# Editing a minibinder against a PucR family regulator

Our target was a PucR family transcriptional regulator from an unclassified Streptomyces, possibly a single domain of it.

Target sequence: MRLEPERRVFAVAELRVPQLVAMAVRQERARCAEALLSGLHEREDWPVLRETLVAWAECGFQLVGTARRLAVHRNTLLYRLAKIEELSTRDVRDPRTAMALYLACLADAL

Starting minibinder: QSVLDLLKKLAKNDDGGSDKDFIKAVKEFAKKIIKKLKKKKSEKLIGIAESLKAPIAKAFEDEKDPDIAKEAEKVVKELEEAINN

The two are predicted to dock like this:
């Protein structure tokens, strides 16, 4: 057996090469998602910020619909989006940027 | 896997990634969802696939490259088909 990190089959009994590759890919995916969400993922209020990002994308990047879905005033939503922008150093109002953050939020569902 | 690396480049501050790289990352993410749905239909995966349609459509709504716009439409259609199959 090879001693590369993705090939630690003896530490986990009879893992086969495909299973070792899948474990390495999962760890790389978690690192990449954490990098995209850096500055956000570590926060105590991350559940609120994540919910905001998800609703923002799923409501088509529209203030009124998103605020309604989150059951908050539009000014509360604007505050949360501005916080996400400051913490992530990204323009969350740009749909493609917001889409990238949204997909990072969904990555752990896979 | 390379999907997340592409998204990282597109989101971080890459001068970057062409619109082709972005649609490629979106397609790869959608393909992973579709593959999992074909393997085992769960309410969670159906919900994710359903929820992806609107933001993908919106992110490419004003796309000027007809090939990229068509690819985005195809991704949404493939998600819909996987949900309904």
């Amino acid at each position: 057996m090879r001693l590369e990190p993705e090939r630690r089959v003896f530490a986990v009994a009879e893992l086969r090469v495909p299973q070792l590759v899948a474990m390495a890919v999962r760890q790389e995916r978690a690192r990449c998602a954490e990098a995209l969400l850096s500055g956000l993922h570590e926060r105590e209020d991350w559940p609120v910020l994540r919910e905001t990002l998800v609703a923002w994308a799923e409501c088509g990047f529209q203030l009124v619909g998103t605020a309604r879905r989150l059951a908050v005033h539009r000014n509360t939503l604007l505050y949360r989006l501005a916080k996400i922008e400051e913490l992530s150093t990204r323009d969350v109002r740009d749909p493609r940027t917001a889409m990238a953050l949204y997909l990072a939020c969904l990555a752990d569902a896979l | 896997q390379s999907v997340l690396d592409l998204l990282k480049k597109l989101a971080k501050n890459d001068d970057g990634g062409s619109d082709k790289d972005f649609i490629k990352a979106v397609k790869e993410f959608a393909k992973k969802i579709i593959k999992k749905l074909k393997k085992k239909k769960s309410e969670k995966l159906i919900g994710i696939a359903e929820s992806l349609k609107a933001p993908i459509a919106k992110a490419f709504e004003d796309e000027k490259d007809p090939d990229i716009a068509k690819e985005a439409e195809k991704v949404v259609k493939e998600l819909e088909e996987a949900i309904n199959n």

Every structure and every change in binding here was computed, and none was checked by measurement.

## Trial 1: L7R + L45V + E63R

The binder's L7 lay against target A100 and L103, L45 had no steady partner, and E63 formed a salt bridge with target R96. With all three edits in place, the binder was predicted to bind about as before.

The pose shifted, R7 lost its contacts, and R63 put a like charge near target R96. New contacts, including binder D14 with target R16, may have compensated. The starting design remained the parent, our best design so far.

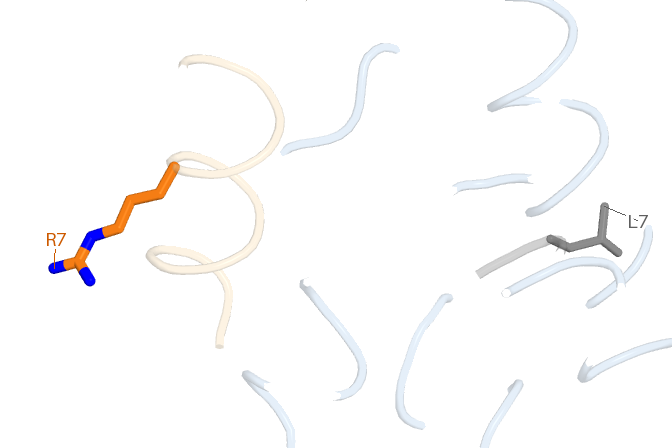
L7R, with the old binder laid onto the new pose, the old side chain gray and the new orange; target residues, otherwise blue, are too distant to appear. Only one of the repeated predictions is pictured each time, with dashes for its possible hydrogen bonds; some don't hold up in repeat predictions, and the text doesn't count them.

## Trial 2: K8E + I56E

On the binder, K8 in helix 1 touched target A35 and L36, and I56 in helix 3 touched target M99. Predicted engagement waned sharply with the two glutamates.

No reliable pose emerged. Placing a charge against methionine was plausibly costly, but we could not separate the edits.

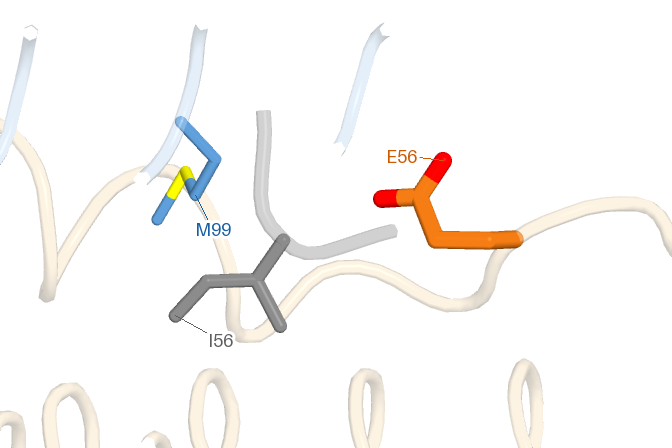
I56E laid onto the earlier pose, beside target M99.

## Trial 3: F29E

F29, in the binder's second helix, rested on target L103, L106 and L110. The computed consequence of a glutamate there was a large loss of binding.

E29 kept only L103, and in the shifted pose binder I33 and I56 lost their contacts too. This lone edit suggested that the three leucines need a large nonpolar partner.

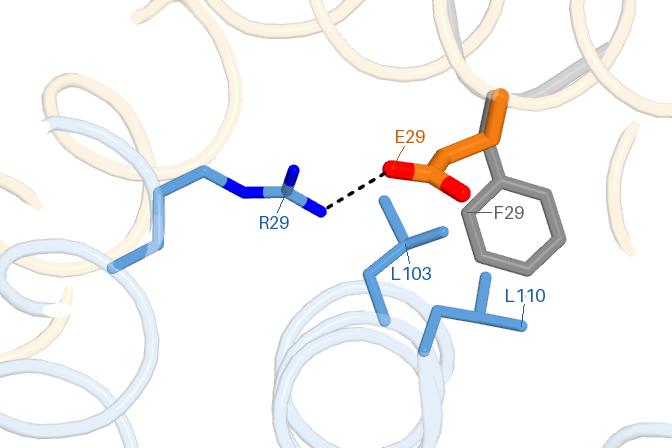
F29E near target R29, L103 and L110, with the old binder laid onto the new pose.

## Trial 4: D19S + F29E + K58F

Now consider that glutamate alongside edits to binder D19, which paired with target R96, and binder K58, which lay over target G60 and F61. The combination greatly worsened modelled binding.

S19 hydrogen-bonded to R96, F58 kept the lysine's partners, and E29 found a salt bridge with target R29. That bridge apparently could not replace the lost leucine packing.

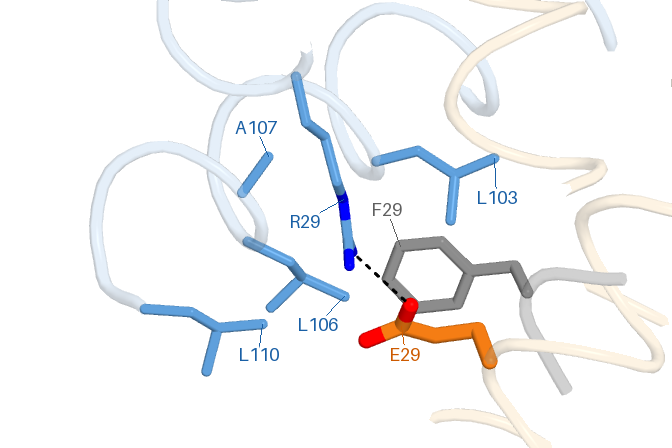
F29E among target R29, L103, L106 and L110.

## Trial 5: I33W + K36I

Further along helix 2, binder I33 and K36 both touched target L110. For these edits, the prediction was much weaker binding than the parent's.

W33 still reached L110, but I36 did not, and binder F29 slipped off target L106 and L110. Perhaps the bulky tryptophan displaced the helix, though K36I could also have contributed.

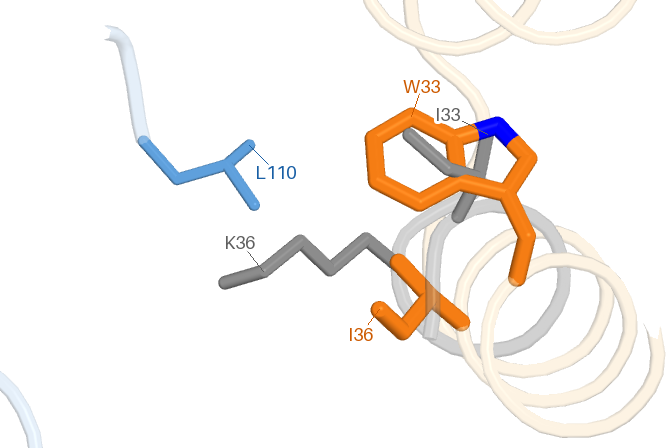
I33W and K36I beside target L110.

## Trial 6: P55G + K58E + E63Y

Binder P55 nestled among target A57, F61, M99 and Y102, while K58 covered target G60 and F61, and E63 paired with target R96. After these edits, the binder was expected to bind far more loosely.

There was no dependable pose to inspect. Glycine removes proline's ring and loosens the backbone, one possible cause among three changes.

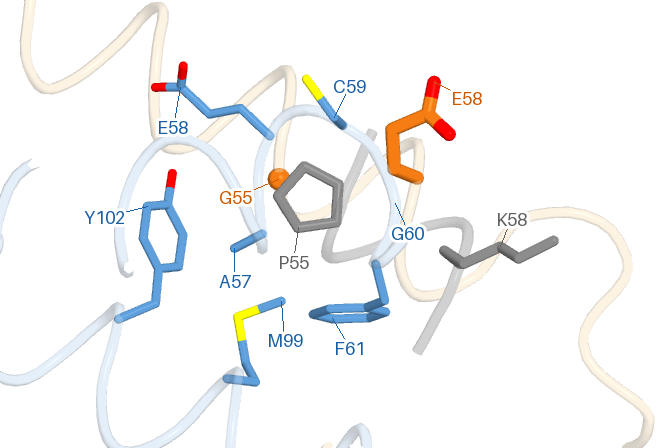
P55G and K58E near target A57, G60, F61, M99 and Y102.

## Trial 7: N13F

N13, in the binder's first helix, had no steady contact with the target. Once phenylalanine replaced it, the binder was predicted to bind more tightly.

F13 settled against target R96 and A100, and binder L10 reached target L36. The ring probably helped by covering the alanine and the arginine's nonpolar stem. This variant became the parent.

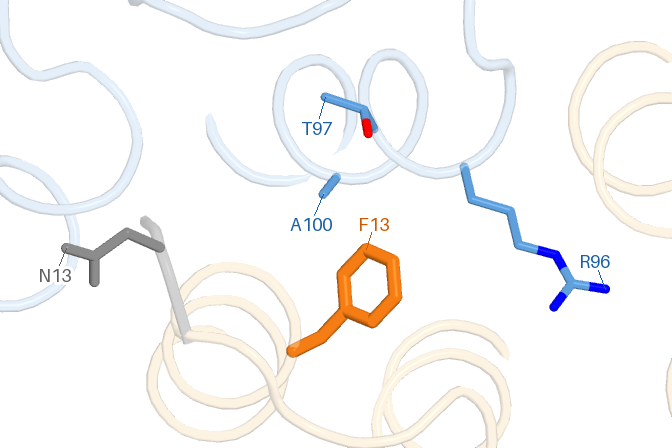
N13F near target R96, T97 and A100, with the old binder laid onto the new pose.

## Trial 8: L7K + L52N

In this parent, L7 touched target R29, C32 and A107, and L52 touched target Y102. Modelled engagement fell steeply when both became polar.

K7 formed a salt bridge with target D108, and N52 hydrogen-bonded to Y102. Polar groups must shed water to make such bonds, so these may have been poor replacements for leucine packing.

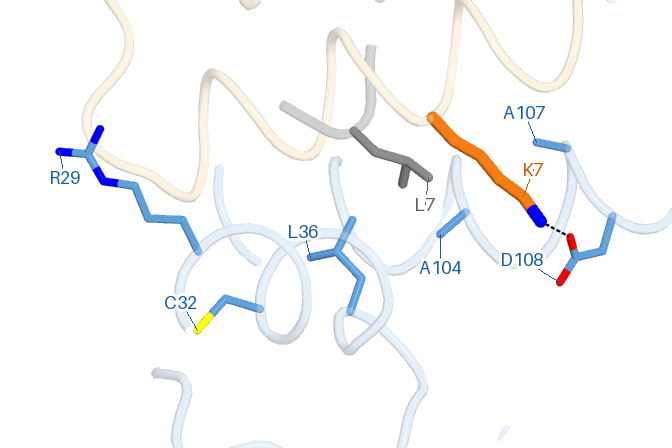
L7K near target R29, C32, A107 and D108.

## Trial 9: F13M + D14L + L52F

Binder F13 covered target R96 and A100, D14 touched target L36 and bridged to R90, and L52 met target Y102. The predicted effect on complex formation was a large loss.

L14 and F52 each reached more of the target, but M13 lost A100 and the R90 salt bridge vanished. Those losses may have outweighed the added packing.

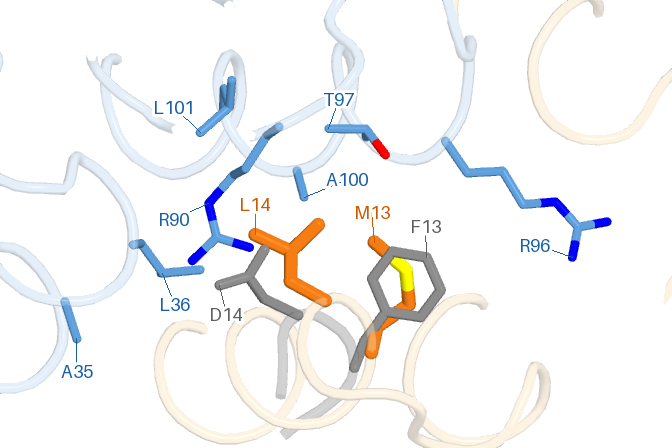
D14L and F13M near target L36, R90, R96 and A100.

## Trial 10: F29D + F60Y

Take binder F29 again, on its three target leucines, together with F60, which leaned on target R96. These edits severely worsened predicted binding.

No trustworthy pose was found. As with glutamate, an acid facing the leucines was the likely problem, although F60Y was never tested alone.

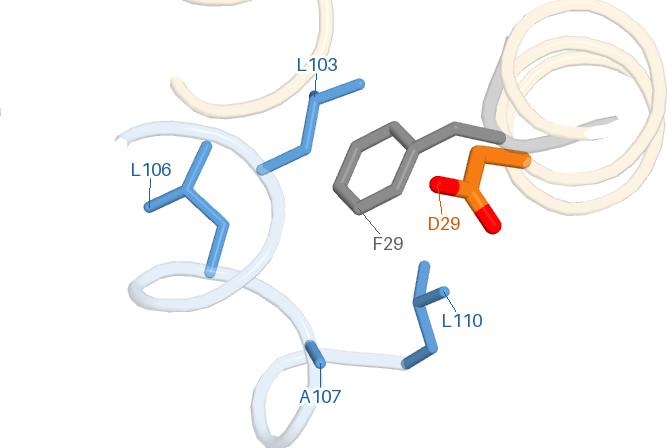
F29D laid onto the earlier pose, near target L103, L106 and L110.

## Trial 11: K32Y

K32, in the binder's second helix, lay against target L110. With tyrosine, the computed verdict was essentially unchanged binding.

Y32 touched the same leucine, so the ring seemingly offered little beyond lysine's hydrocarbon stem. The edit was not kept.

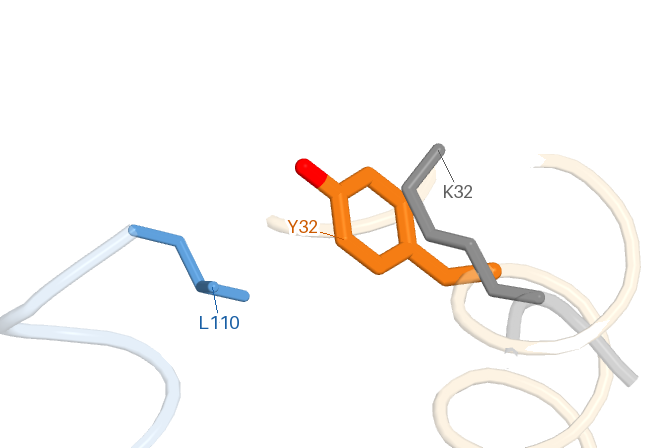
K32Y beside target L110.

## Trial 12: L10W + F22K + S51T

Binder L10 sat among target L36, A100 and L103, F22 against target R96 and M99, and S51 against target E58. After the edits, the modelled binder held on far more loosely.

T51 retained E58, but W10 kept only L103 and K22 only R96. Tryptophan may have been too big, while lysine brought a positive charge toward arginine and abandoned M99.

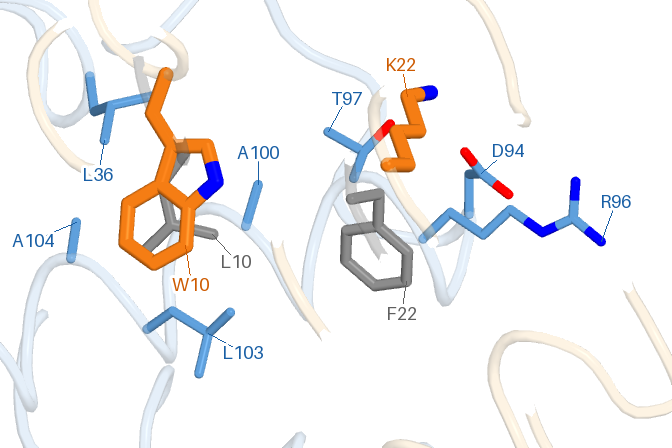
L10W and F22K near target L36, R96, A100 and L103.

## Trial 13: K8P + L10Y + A11M

In binder helix 1, K8 grazed target E28 and C32, L10 contacted target L36, A100 and L103, and A11 brushed L36. With these three replaced, the binder was predicted to bind more loosely.

M11 gained broad packing around target L36 and A100, but the pose moved and neither P8 nor Y10 held a contact. Proline may have disturbed the helix, or tyrosine fitted poorly.

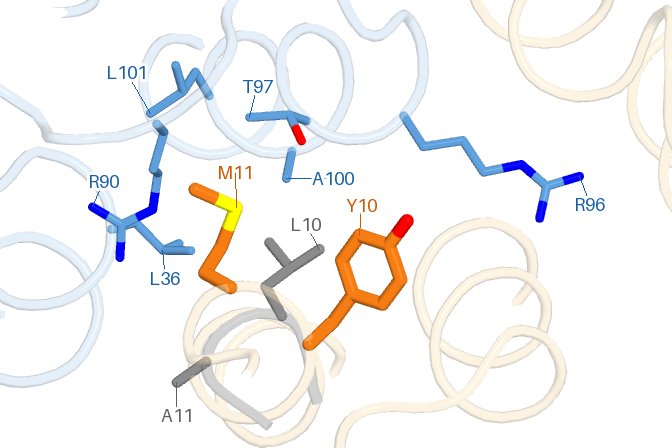
L10Y and A11M near target L36, R90, A100 and L101, with the old binder laid onto the new pose.

## Trial 14: K8E

Here binder K8, only just touching target E28 and C32, reversed its charge alone. Predicted engagement persisted about unchanged, and the parent stayed.

E8 had no steady partner, suggesting a peripheral position. That made I56E the likelier culprit in trial 2, although the parent differed.

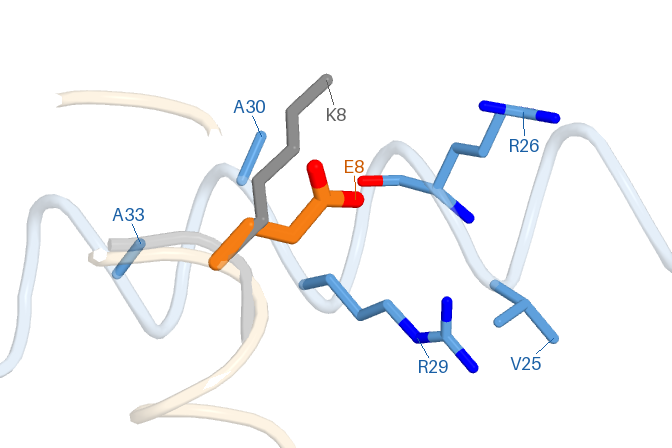
K8E near target V25, R29 and A33, with the old binder laid onto the new pose.

## Trial 15: D19S + F22L + I23V

In binder helix 2, D19 paired with target R96, F22 touched target R96 and M99, and I23 had no lasting contact. The consequence for binding was a predicted gain, giving us a new parent.

S19 hydrogen-bonded to R96, L22 added target A100, and V23 remained out of contact. Binder V26 also reached M99. The smaller leucine perhaps let the helix settle closer, but no edit could be credited individually.

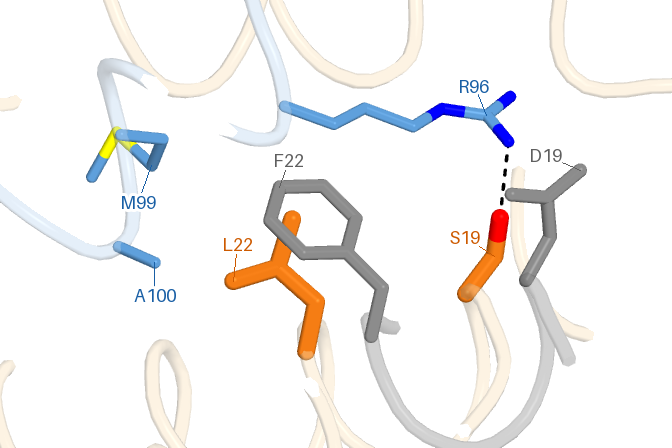
F22L and D19S near target R96, M99 and A100.

## Trial 16: A11R + D62S

Consider two marginal binder positions: A11 skimmed target C32 and L36, and D62, in a loop, skimmed target R96. Editing them left computed binding much the same.

R11 stretched across target C32, A35 and L36, while S62 made no steady contact. The extra packing apparently added little overall, and neither edit was retained.

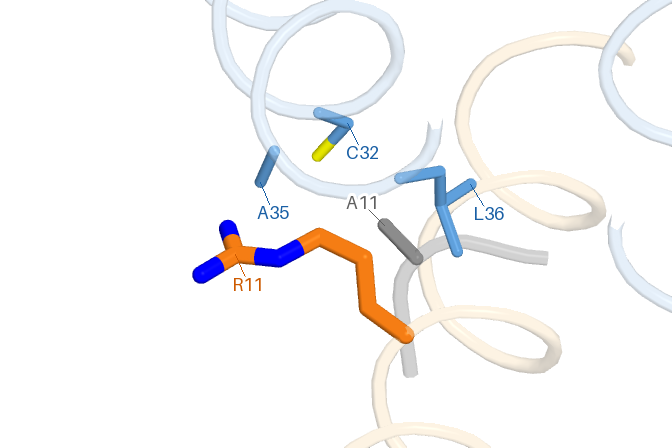
A11R near target C32, A35 and L36.

## Trial 17: D14N

Binder D14 touched target L36 and formed a salt bridge with target R90. For the neutral amide, the prediction was binding on a par with the parent, which stayed.

N14 still lay against both residues. The charge therefore seemed dispensable, making its loss a doubtful explanation for trial 9.

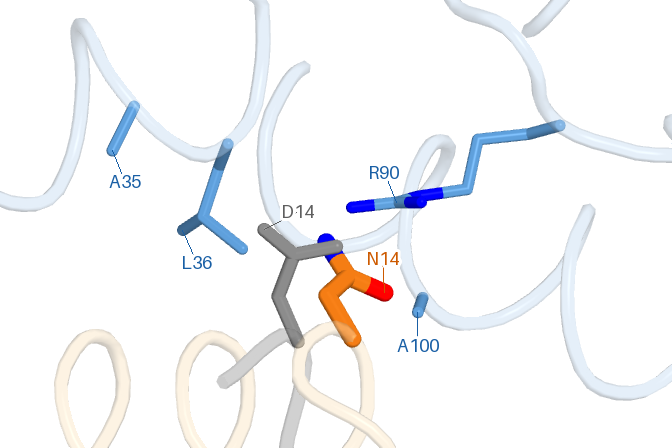
D14N near target A35, L36, R90 and A100.

## Trial 18: L7E + A54L

By now binder L7 only brushed target C32, and A54 in helix 3 scarcely reached target E58. After both edits, the binder was expected to bind more tightly, and they were kept.

E7 remained marginal, whereas L54 rested on target C59 and G60, and binder P55 gained E58. The longer side chain at 54 was a plausible explanation, but neither edit was isolated.

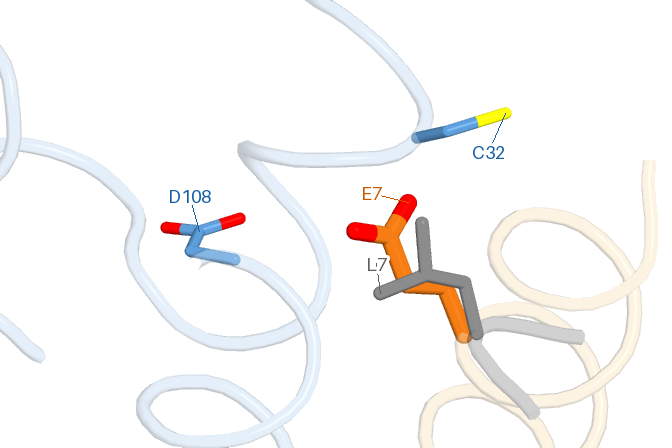
L7E near target C32 and D108.

## The resulting design and what this target wants

The best design carried L7E + N13F + D19S + F22L + I23V + A54L and was predicted to bind far better than the start.

Final sequence: QSVLDLEKKLAKFDDGGSSKDLVKAVKEFAKKIIKKLKKKKSEKLIGIAESLKLPIAKAFEDEKDPDIAKEAEKVVKELEEAINN

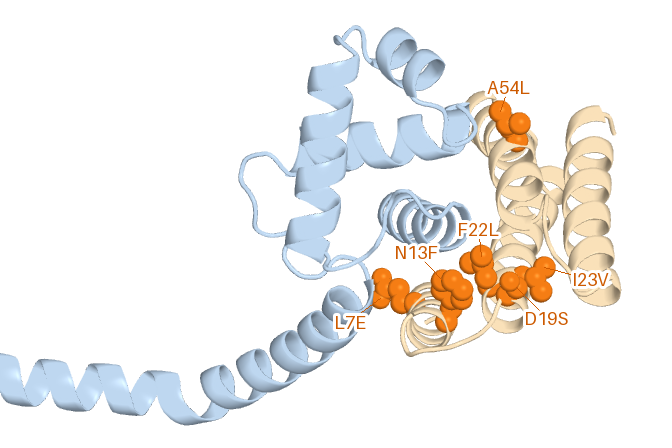
The final complex, with the target pale blue, the binder pale orange, and side chains that differ from the start as orange spheres.

The predictions favored nonpolar cover along the target helix running from R96. The best evidence was for binder F29 over target L103, L106 and the nearby L110, and binder F13 over target R96 and A100. Binder L10, L22, V26 and I56 filled in around target M99, A100 and L103. On helix 3, binder L52, L54 and P55 covered target Y102 and the stretch from A57 to F61.

At the edges, the models accepted small polar binder residues: serine at 19 for target R96, and aspartate or asparagine at 14 for target R90. Binder positions 8, 11 and 32 tolerated some variety.

Most clearly, the predictions disfavored an acid at binder position 29. Combined edits also cautioned against charges at 22 or 56, bulky aromatics at 10 or 33, and glycine at 55. They favored keeping well-fitted nonpolar packing over trading it for a salt bridge.